The target is PTS sugar transporter subunit IIA from Spirochaetales, or possibly one domain of it: MTLLEAIDKSMIKVPLTAASGKEVVEELVSLYADREGLLPGRKDEIISLIMARESLGSTAMENGIAIPHAKIPGLSKPAVMIGVSRLPVPFGDSEHKGTKIFFLVLAPEENPTEHIQILASIAKLCSSSLFVRMLESAKSADDVYQLFFD

The starting design is a 66-residue minibinder: MSEEEEDRRFRDIFAFFVAILFEFESENPDRVTDEDFEELERAEELYREGNFEEAMDLAIEIAQNL

In silico complex, binder last:
Amino acid sequence: MTLLEAIDKSMIKVPLTAASGKEVVEELVSLYADREGLLPGRKDEIISLIMARESLGSTAMENGIAIPHAKIPGLSKPAVMIGVSRLPVPFGDSEHKGTKIFFLVLAPEENPTEHIQILASIAKLCSSSLFVRMLESAKSADDVYQLFFD
Amino acid sequence: MSEEEEDRRFRDIFAFFVAILFEFESENPDRVTDEDFEELERAEELYREGNFEEAMDLAIEIAQNL
Repeated sequence: MTLLEAIDKSMIKVPLTAASGKEVVEELVSLYADREGLLPGRKDEIISLIMARESLGSTAMENGIAIPHAKIPGLSKPAVMIGVSRLPVPFGDSEHKGTKIFFLVLAPEENPTEHIQILASIAKLCSSSLFVRMLESAKSADDVYQLFFD
Repeated sequence: MSEEEEDRRFRDIFAFFVAILFEFESENPDRVTDEDFEELERAEELYREGNFEEAMDLAIEIAQNL
């Protein structure tokens, strides 16, 4: 599964309502949990795995992007959630200006090549200042969705 | 965008590529070869020389061929 194949409009939240990094992860994982019909315990496990991976080395960048990610036991295929905040959210190290764009990536423990290729594809897109500015200016999930297919 | 902001963006994204490659290697050591690490060293040299796009292209190529 490629990044483009993983993009799902129902997995995009614009604007995010959360004011803290953990709350952003909770808000985005809730999109996934609702789509998949997950029990609260499974949702909490996924949130914990994401936060544990982030604590080992923040994915927050000075351009206002973060790519929180984790391998999830029992997952059958990757999932990508995207969130855009109107205001910078503290995420990772306190010295960053805050994060407005979140790519949250869940991966199965199988197919590790697929996971790293999805992460690399996101990073490549985020190297484009035009792409990042278009994400920041997006007014809806549909605006974000269309950026991947235009 | 200022040259300093552009430089910081490439720095952070390149550091992310390095981090995810080491994550991959730690969990899949048989999938990462000495040649892959040699290419990563080449990408780091390109980055230090200011050849940011070339460094990132090489880093992406390494990830795509794993």

The site centres on a target helix carrying Ile116, Leu119, Ala120 and Ala123, beside a patch formed by Met61, Ile67 and His69. The target's charged Arg53, Glu62, Lys71 and Lys124 border this largely nonpolar surface. Binder helix 1 supplies most of the interface, with help from helix 3. All structures and outcomes are computed rather than measured, with each mutation judged by how its predicted interface scores.

Round 1 applies Arg8→Tyr/Phe24→Val/Gln64→Thr to the starting design, and the result is far inferior by the score. Tyr8 gives up the salt bridge to target Glu62, Val24 reaches target Ile116 but no longer Pro112, and Thr64 rests against target Gln117 in place of a backbone hydrogen bond. The blame cannot be divided from this round alone, and the starting design remains the current lead.

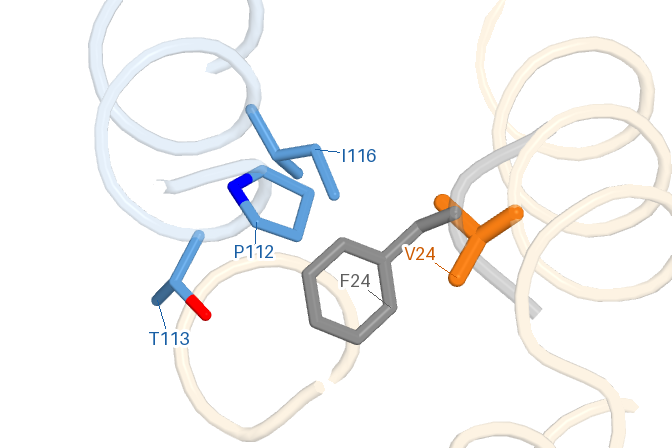
Phe24→Val beside target Pro112, Thr113 and Ile116, with the old side chain gray, the new one orange and target residues blue. Only one of the repeated predictions is pictured each time, with dashes for its possible hydrogen bonds; the text follows the consensus of the predictions, so the two can differ.

Round 2 tries Ile62→Thr, which scores as far inferior to the current lead. Neither side chain holds a lasting contact with the target, yet binder Phe16 loses target Leu119 and binder Leu66 loses target Ile116. A smaller, polar residue may disturb the packing of helix 3 within the binder, though the contacts do not establish this.

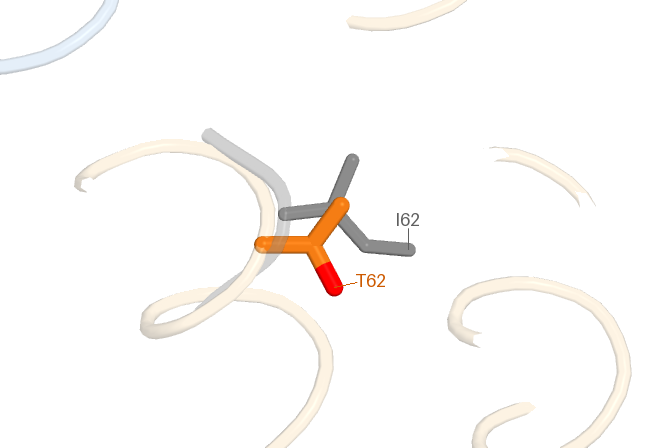
Ile62→Thr, with no target residue near enough to draw.

In round 3, Glu4→Ala is about level with the current lead. This helix 1 position engages the target neither before nor after, so its charge seems to matter little. The mutation is not kept.

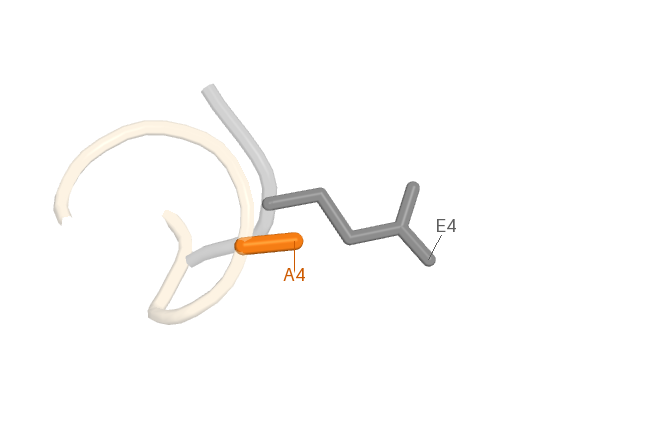
Glu4→Ala, with no target residue in close range.

Round 4 combines Met1→Glu/Phe22→Lys/Gln64→Leu and is superior by the score. Leu64 keeps the backbone hydrogen bond to target Gln117 and adds nonpolar contact with target Ala120. Glu1 only grazes target Ser129, where methionine packed, and position 22 stays out of the interface. Binder Leu21 also gains target Ile116, and binder Phe24 gains target Thr113. Leucine is a plausible contributor, but its effect is not isolated. All three mutations pass into the current lead.

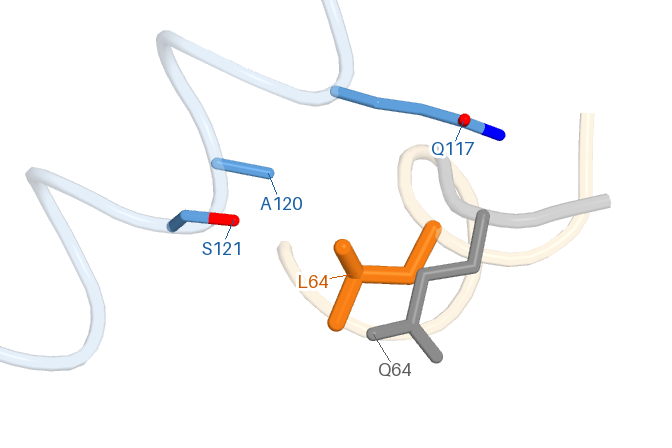
Gln64→Leu beside target Gln117, Ala120 and Ser121.

Arg9→Glu, in round 5, is inferior to this new lead. The arginine in helix 1 lies along target Asn63, Ser127 and Ser129 and hydrogen-bonds to the Ser127 backbone. Glutamate holds none of these contacts, probably because it is shorter and cannot donate a hydrogen bond to a carbonyl.

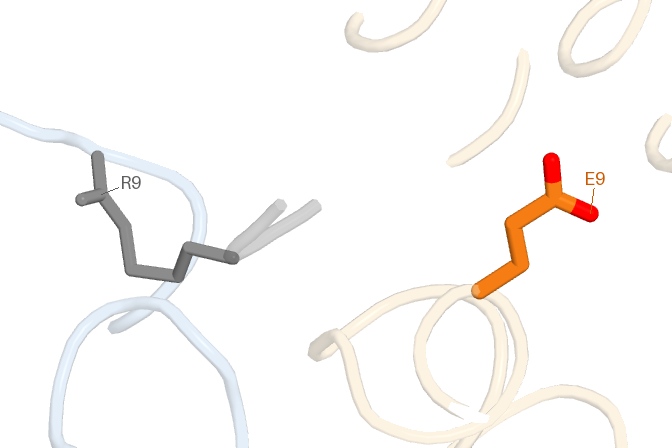
Arg9→Glu, with the old binder overlaid on the new pose and no target residue near enough to draw.

Round 6 makes Phe17→Trp, and the score rates it far inferior. Phe17 sits against target Leu119, Ala120 and Ala123. Tryptophan keeps these and reaches target Ile116, but its helix 1 neighbours Ile13, Ile20 and Leu21 lose target Met61, Leu119 and Ile116, respectively. The larger ring may prop the helix away from the surface.

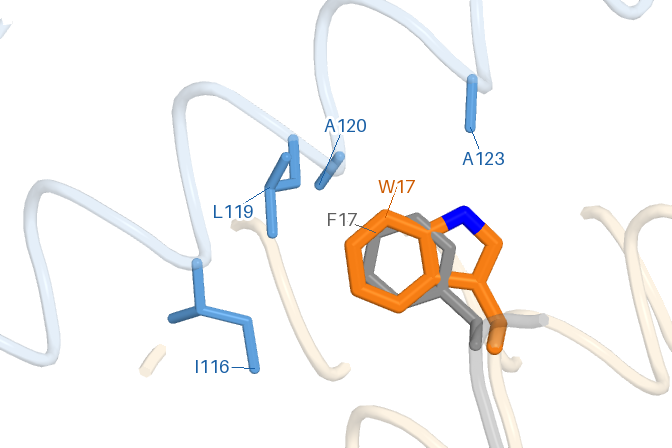
Phe17→Trp with target Ile116, Leu119, Ala120 and Ala123.

Round 7, Phe10→His/Glu23→Arg/Glu27→Met, gives an inferior score. The two glutamates form salt bridges with target Arg53 and Lys71. Both bridges disappear, and Arg23 places a positive charge near target Arg53, while position 10 only brushes target Ser127 either way. Lost charge pairing is the likeliest explanation, although the mutations are not tested separately.

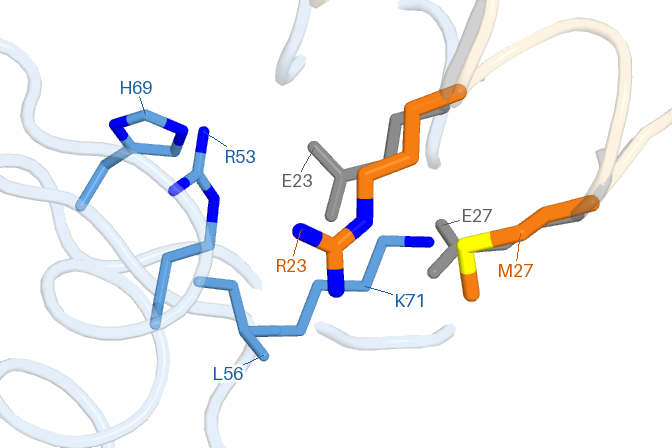
Glu23→Arg/Glu27→Met near target Arg53, His69 and Lys71.

With Ile20→Tyr in round 8, the design is far inferior by the score. Ile20 touches target Ile116 and Leu119, and tyrosine adds contact with target His69 and a hydrogen bond to target His115. Further along helix 1, however, binder Arg8 and Asp12 stop packing against target Glu62. Accommodating the bulky ring seems to unsettle the rest of the helix, despite the local gains.

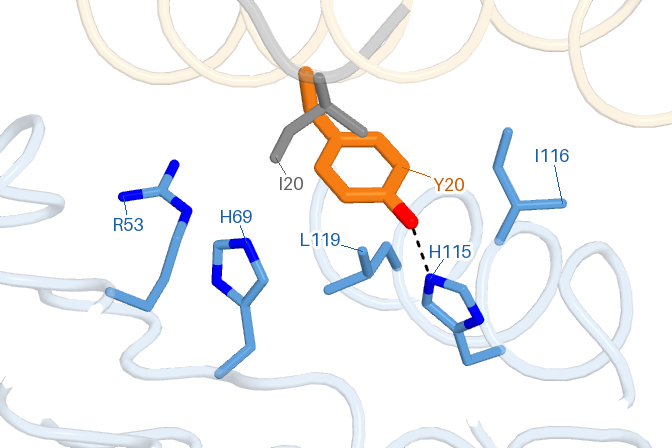
Ile20→Tyr among target His69, His115, Ile116 and Leu119.

Round 9 introduces Phe16→Lys, which proves inferior. The phenyl ring covers target Thr59, Met61, Ile67 and His69. Lysine retains only Met61 from that patch and hydrogen-bonds to the backbone of target Ser58 and Ala60. These polar links apparently do not repay the loss of a broad aromatic face.

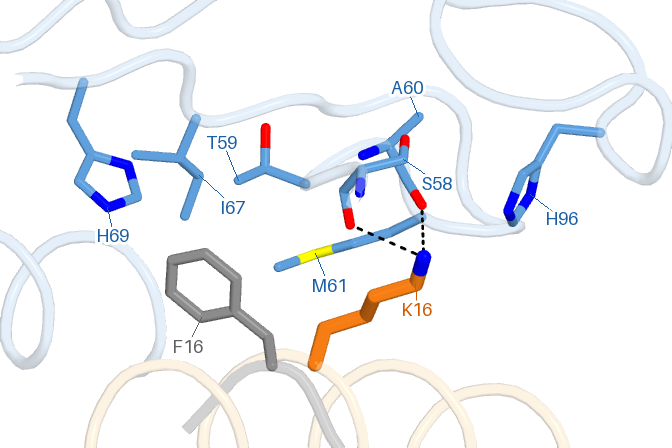
Phe16→Lys with target Ser58, Thr59, Ala60, Met61, Ile67 and His69.

In round 10, Arg9→His/Ile13→Gln/Leu64→Ala is inferior by a wide margin. His9 hydrogen-bonds to target Asn63 instead of the Ser127 backbone, and Ala64 no longer reaches target Ala120. Gln13 touches more of the target than isoleucine does, but brings an amide among its nonpolar Met61, Ala123 and Cys126. Any of the three could contribute.

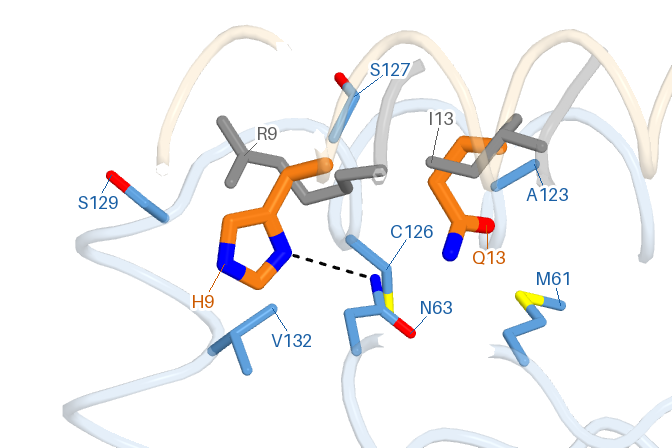
Arg9→His/Ile13→Gln near target Met61, Asn63, Ala123, Cys126 and Ser127.

Round 11 takes Phe24→Val alone, and it scores as far inferior. The ring late in helix 1 spans target Pro112, Thr113 and Ile116, whereas valine meets only Ile116. This suggests that the position needs a large side chain, and that the same mutation accounts for at least part of the loss in round 1.

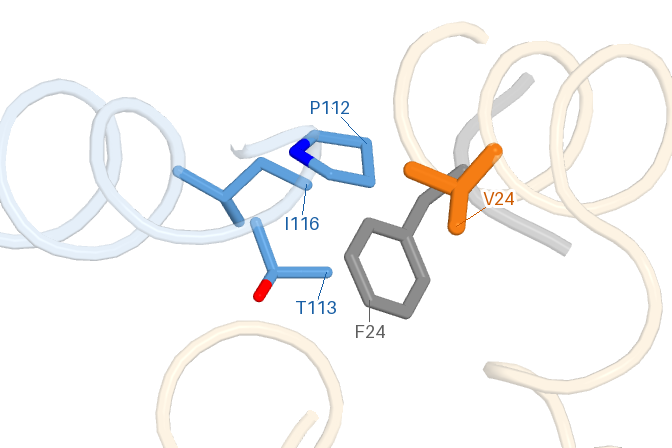
Phe24→Val against target Pro112, Thr113 and Ile116.

Leu66→Asn follows in round 12 and is far inferior to the current lead. The binder's C-terminal residue exchanges packing against target Ile116 for a backbone hydrogen bond to target Thr113, and distant binder Arg9 loses its packing too. Nonpolar cover for target Ile116 may help seat the whole binder.

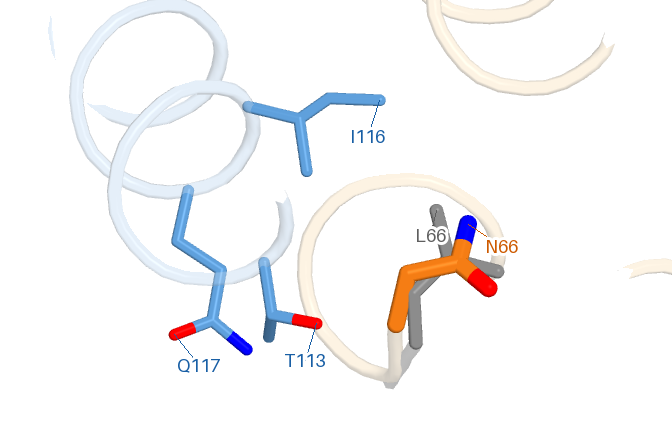
Leu66→Asn beside target Thr113, Ile116 and Gln117.

Round 13 brings Arg9→His/Ile60→Arg/Leu64→Arg, with a far inferior score. In helix 3, Ile60 contacts target Ala120, Ala123 and Lys124, but Arg60 keeps only the like-charged lysine, and Arg64 also leaves target Ala120. His9 hydrogen-bonds to target Asn63 and the Cys126 backbone rather than to Ser127. Charged side chains probably suit the target's alanines poorly, though the histidine may share the blame.

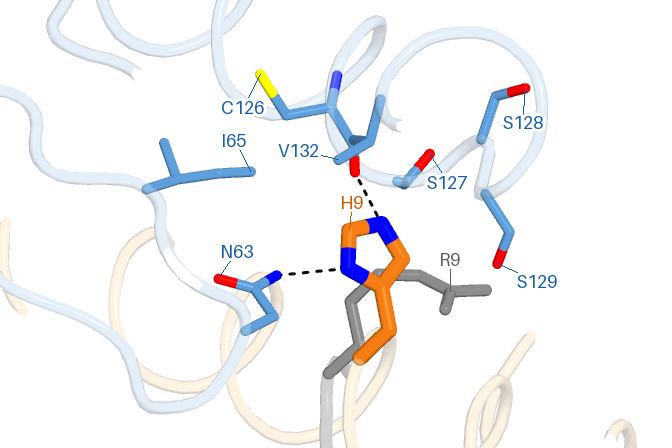
Arg9→His near target Asn63, Cys126, Ser127 and Val132.

For round 14, the mutations are Ile60→Val/Ala63→Trp/Leu64→Gln, and the design is far inferior by the score. Val60 lets go of target Ala120 and Ala123, while Gln64 loses target Ala120 and hardly meets Gln117. Trp63 does reach target Ala120, but that gain appears not to make up for the contacts its neighbours surrender.

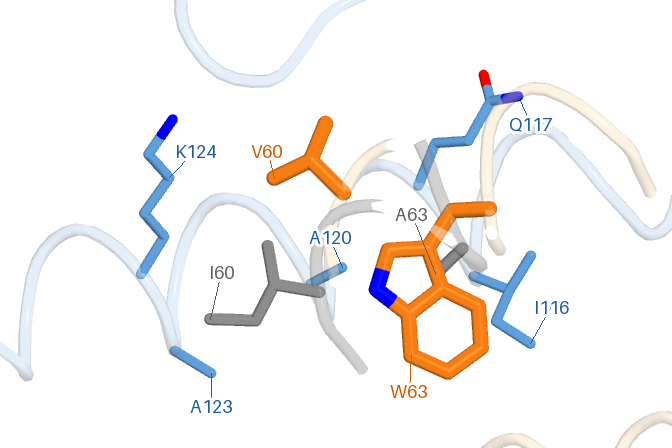
Ile60→Val/Ala63→Trp along target Ile116, Gln117, Ala120, Ala123 and Lys124.

Round 15 tests Asp12→Glu/Asn28→Asp/Leu64→Phe, which comes out far inferior. Glu12 adds a hydrogen bond to the backbone of target Asn63 but puts its charge close to target Glu62. In the binder loop, Asp28 loses the asparagine's contact with target Pro112, and Phe64 leans on target Gln117 rather than Ala120. Repulsion and lost packing may both play a part.

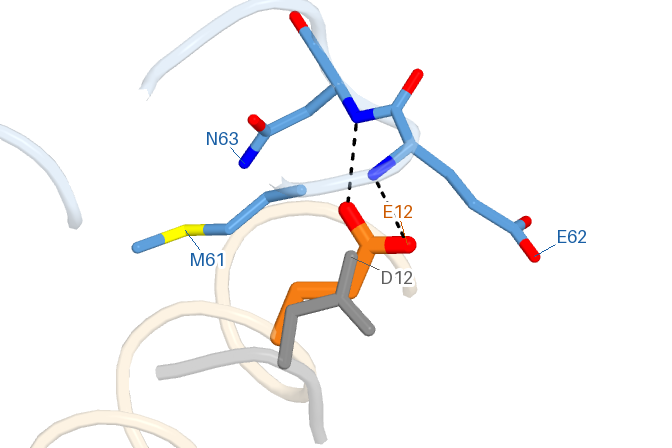
Asp12→Glu beside target Met61, Glu62 and Asn63.

In round 16, the score rates Phe16→Asn far inferior. The binder cannot be placed reliably on the target, so there are no new contacts to interpret. Taken with the lysine result, this suggests that the patch around target Met61 and Ile67 needs a large nonpolar partner.

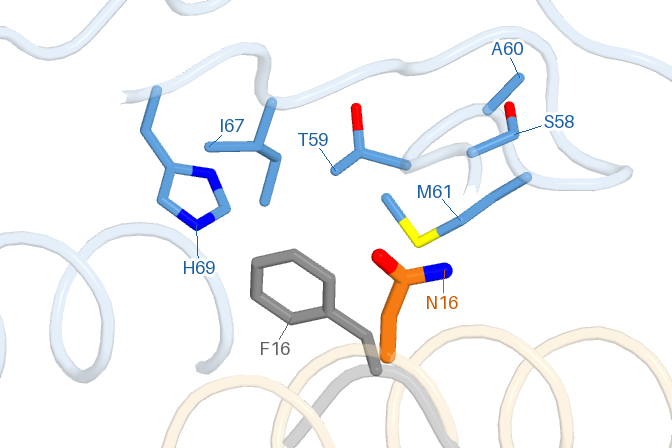
Phe16→Asn with target Thr59, Met61, Ile67 and His69.

Round 17 makes Leu64→Lys, and the design is far inferior to the current lead. The backbone hydrogen bond to target Gln117 survives, but the contact with target Ala120 does not. As a lone mutation, it shows that this side chain matters to the prediction, plausibly because leucine fits against the alanine methyl group in a way that flexible, charged lysine does not.

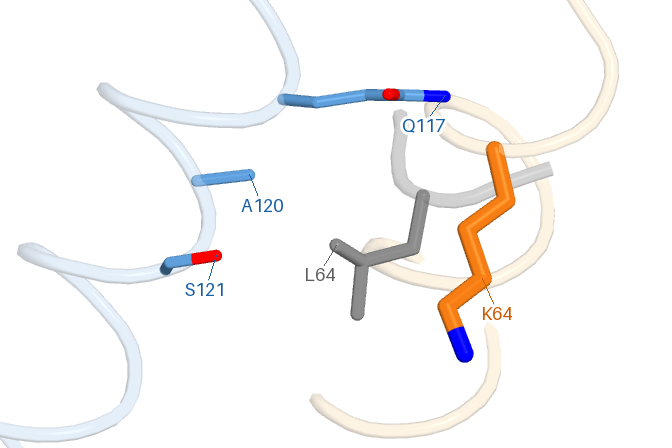
Leu64→Lys beside target Gln117, Ala120 and Ser121.

Round 18 tries Ile20→Ala, which is superior by the score. Alanine only skims target Ile116 and Leu119, where isoleucine packed, while binder Ile13 gains target Ala123 and Cys126. Some other contacts lapse, including that of binder Phe17 with target Ala123, so the contacts alone do not explain the gain. Given the tyrosine result, one inference is that space is tight here and a small residue lets helix 1 settle. The mutation is kept.

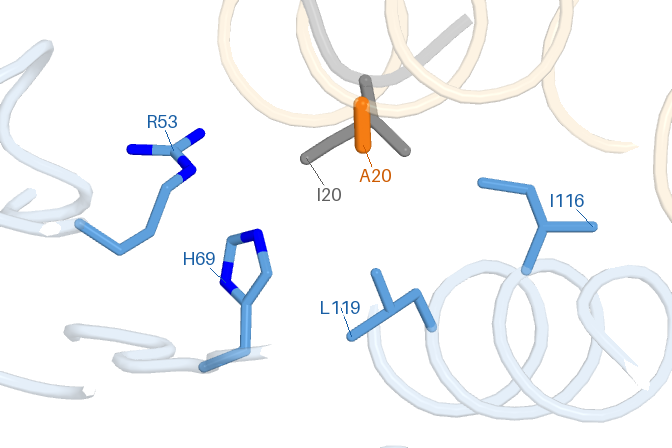
Ile20→Ala with target Arg53, His69, Ile116 and Leu119.

The best design overall carries Met1→Glu/Ile20→Ala/Phe22→Lys/Gln64→Leu. It is far superior to the start by the score, and its interface is predicted with confidence. Its sequence is: ESEEEEDRRFRDIFAFFVAALKEFESENPDRVTDEDFEELERAEELYREGNFEEAMDLAIEIALNL

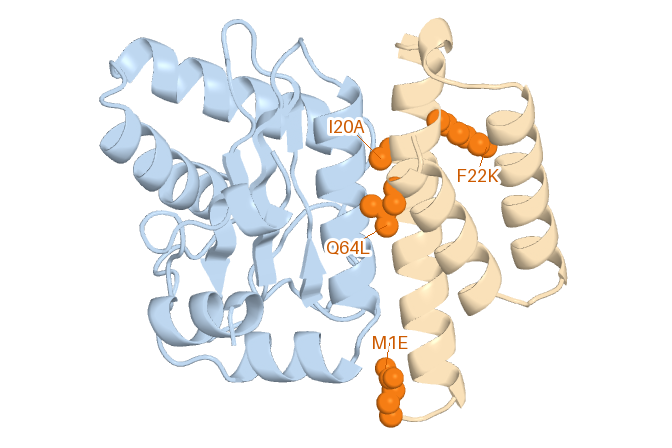
The whole final complex, with the target pale blue, the binder pale orange and the side chains that differ from the start as orange spheres.

The predictions favor a binder whose helix 1 presents a nonpolar face with the right size at each position. Phe16 covers the target's Met61 and Ile67 patch, Phe17 and Phe24 lie along the target helix, and Ile13 spans target Met61 and Ala123. Position 20 does best with alanine among the residues tried. From helix 3 and the tail, aliphatic side chains are favored: Leu64 against target Ala120, Leu66 near target Ile116 and, on the evidence of combined mutations only, Ile60 over target Ala120 and Ala123.

Around that core, the predictions favor Arg9 reaching the backbone of target Ser127 and, less certainly, acidic residues at 23 and 27 facing target Arg53 and Lys71. The best design also pairs binder Arg8 with target Glu62 and binder Asp57 with target Lys124, though neither pair is tested alone. The changes to avoid are larger rings at 17 or 20, a small side chain at 24, reversal of the paired charges or of Arg9, and polar replacements at 16, 64, 66 or even 62, which makes no lasting target contact. Extra contacts at one position do not ensure better predicted binding, so each needs weighing against what the rest of the interface loses.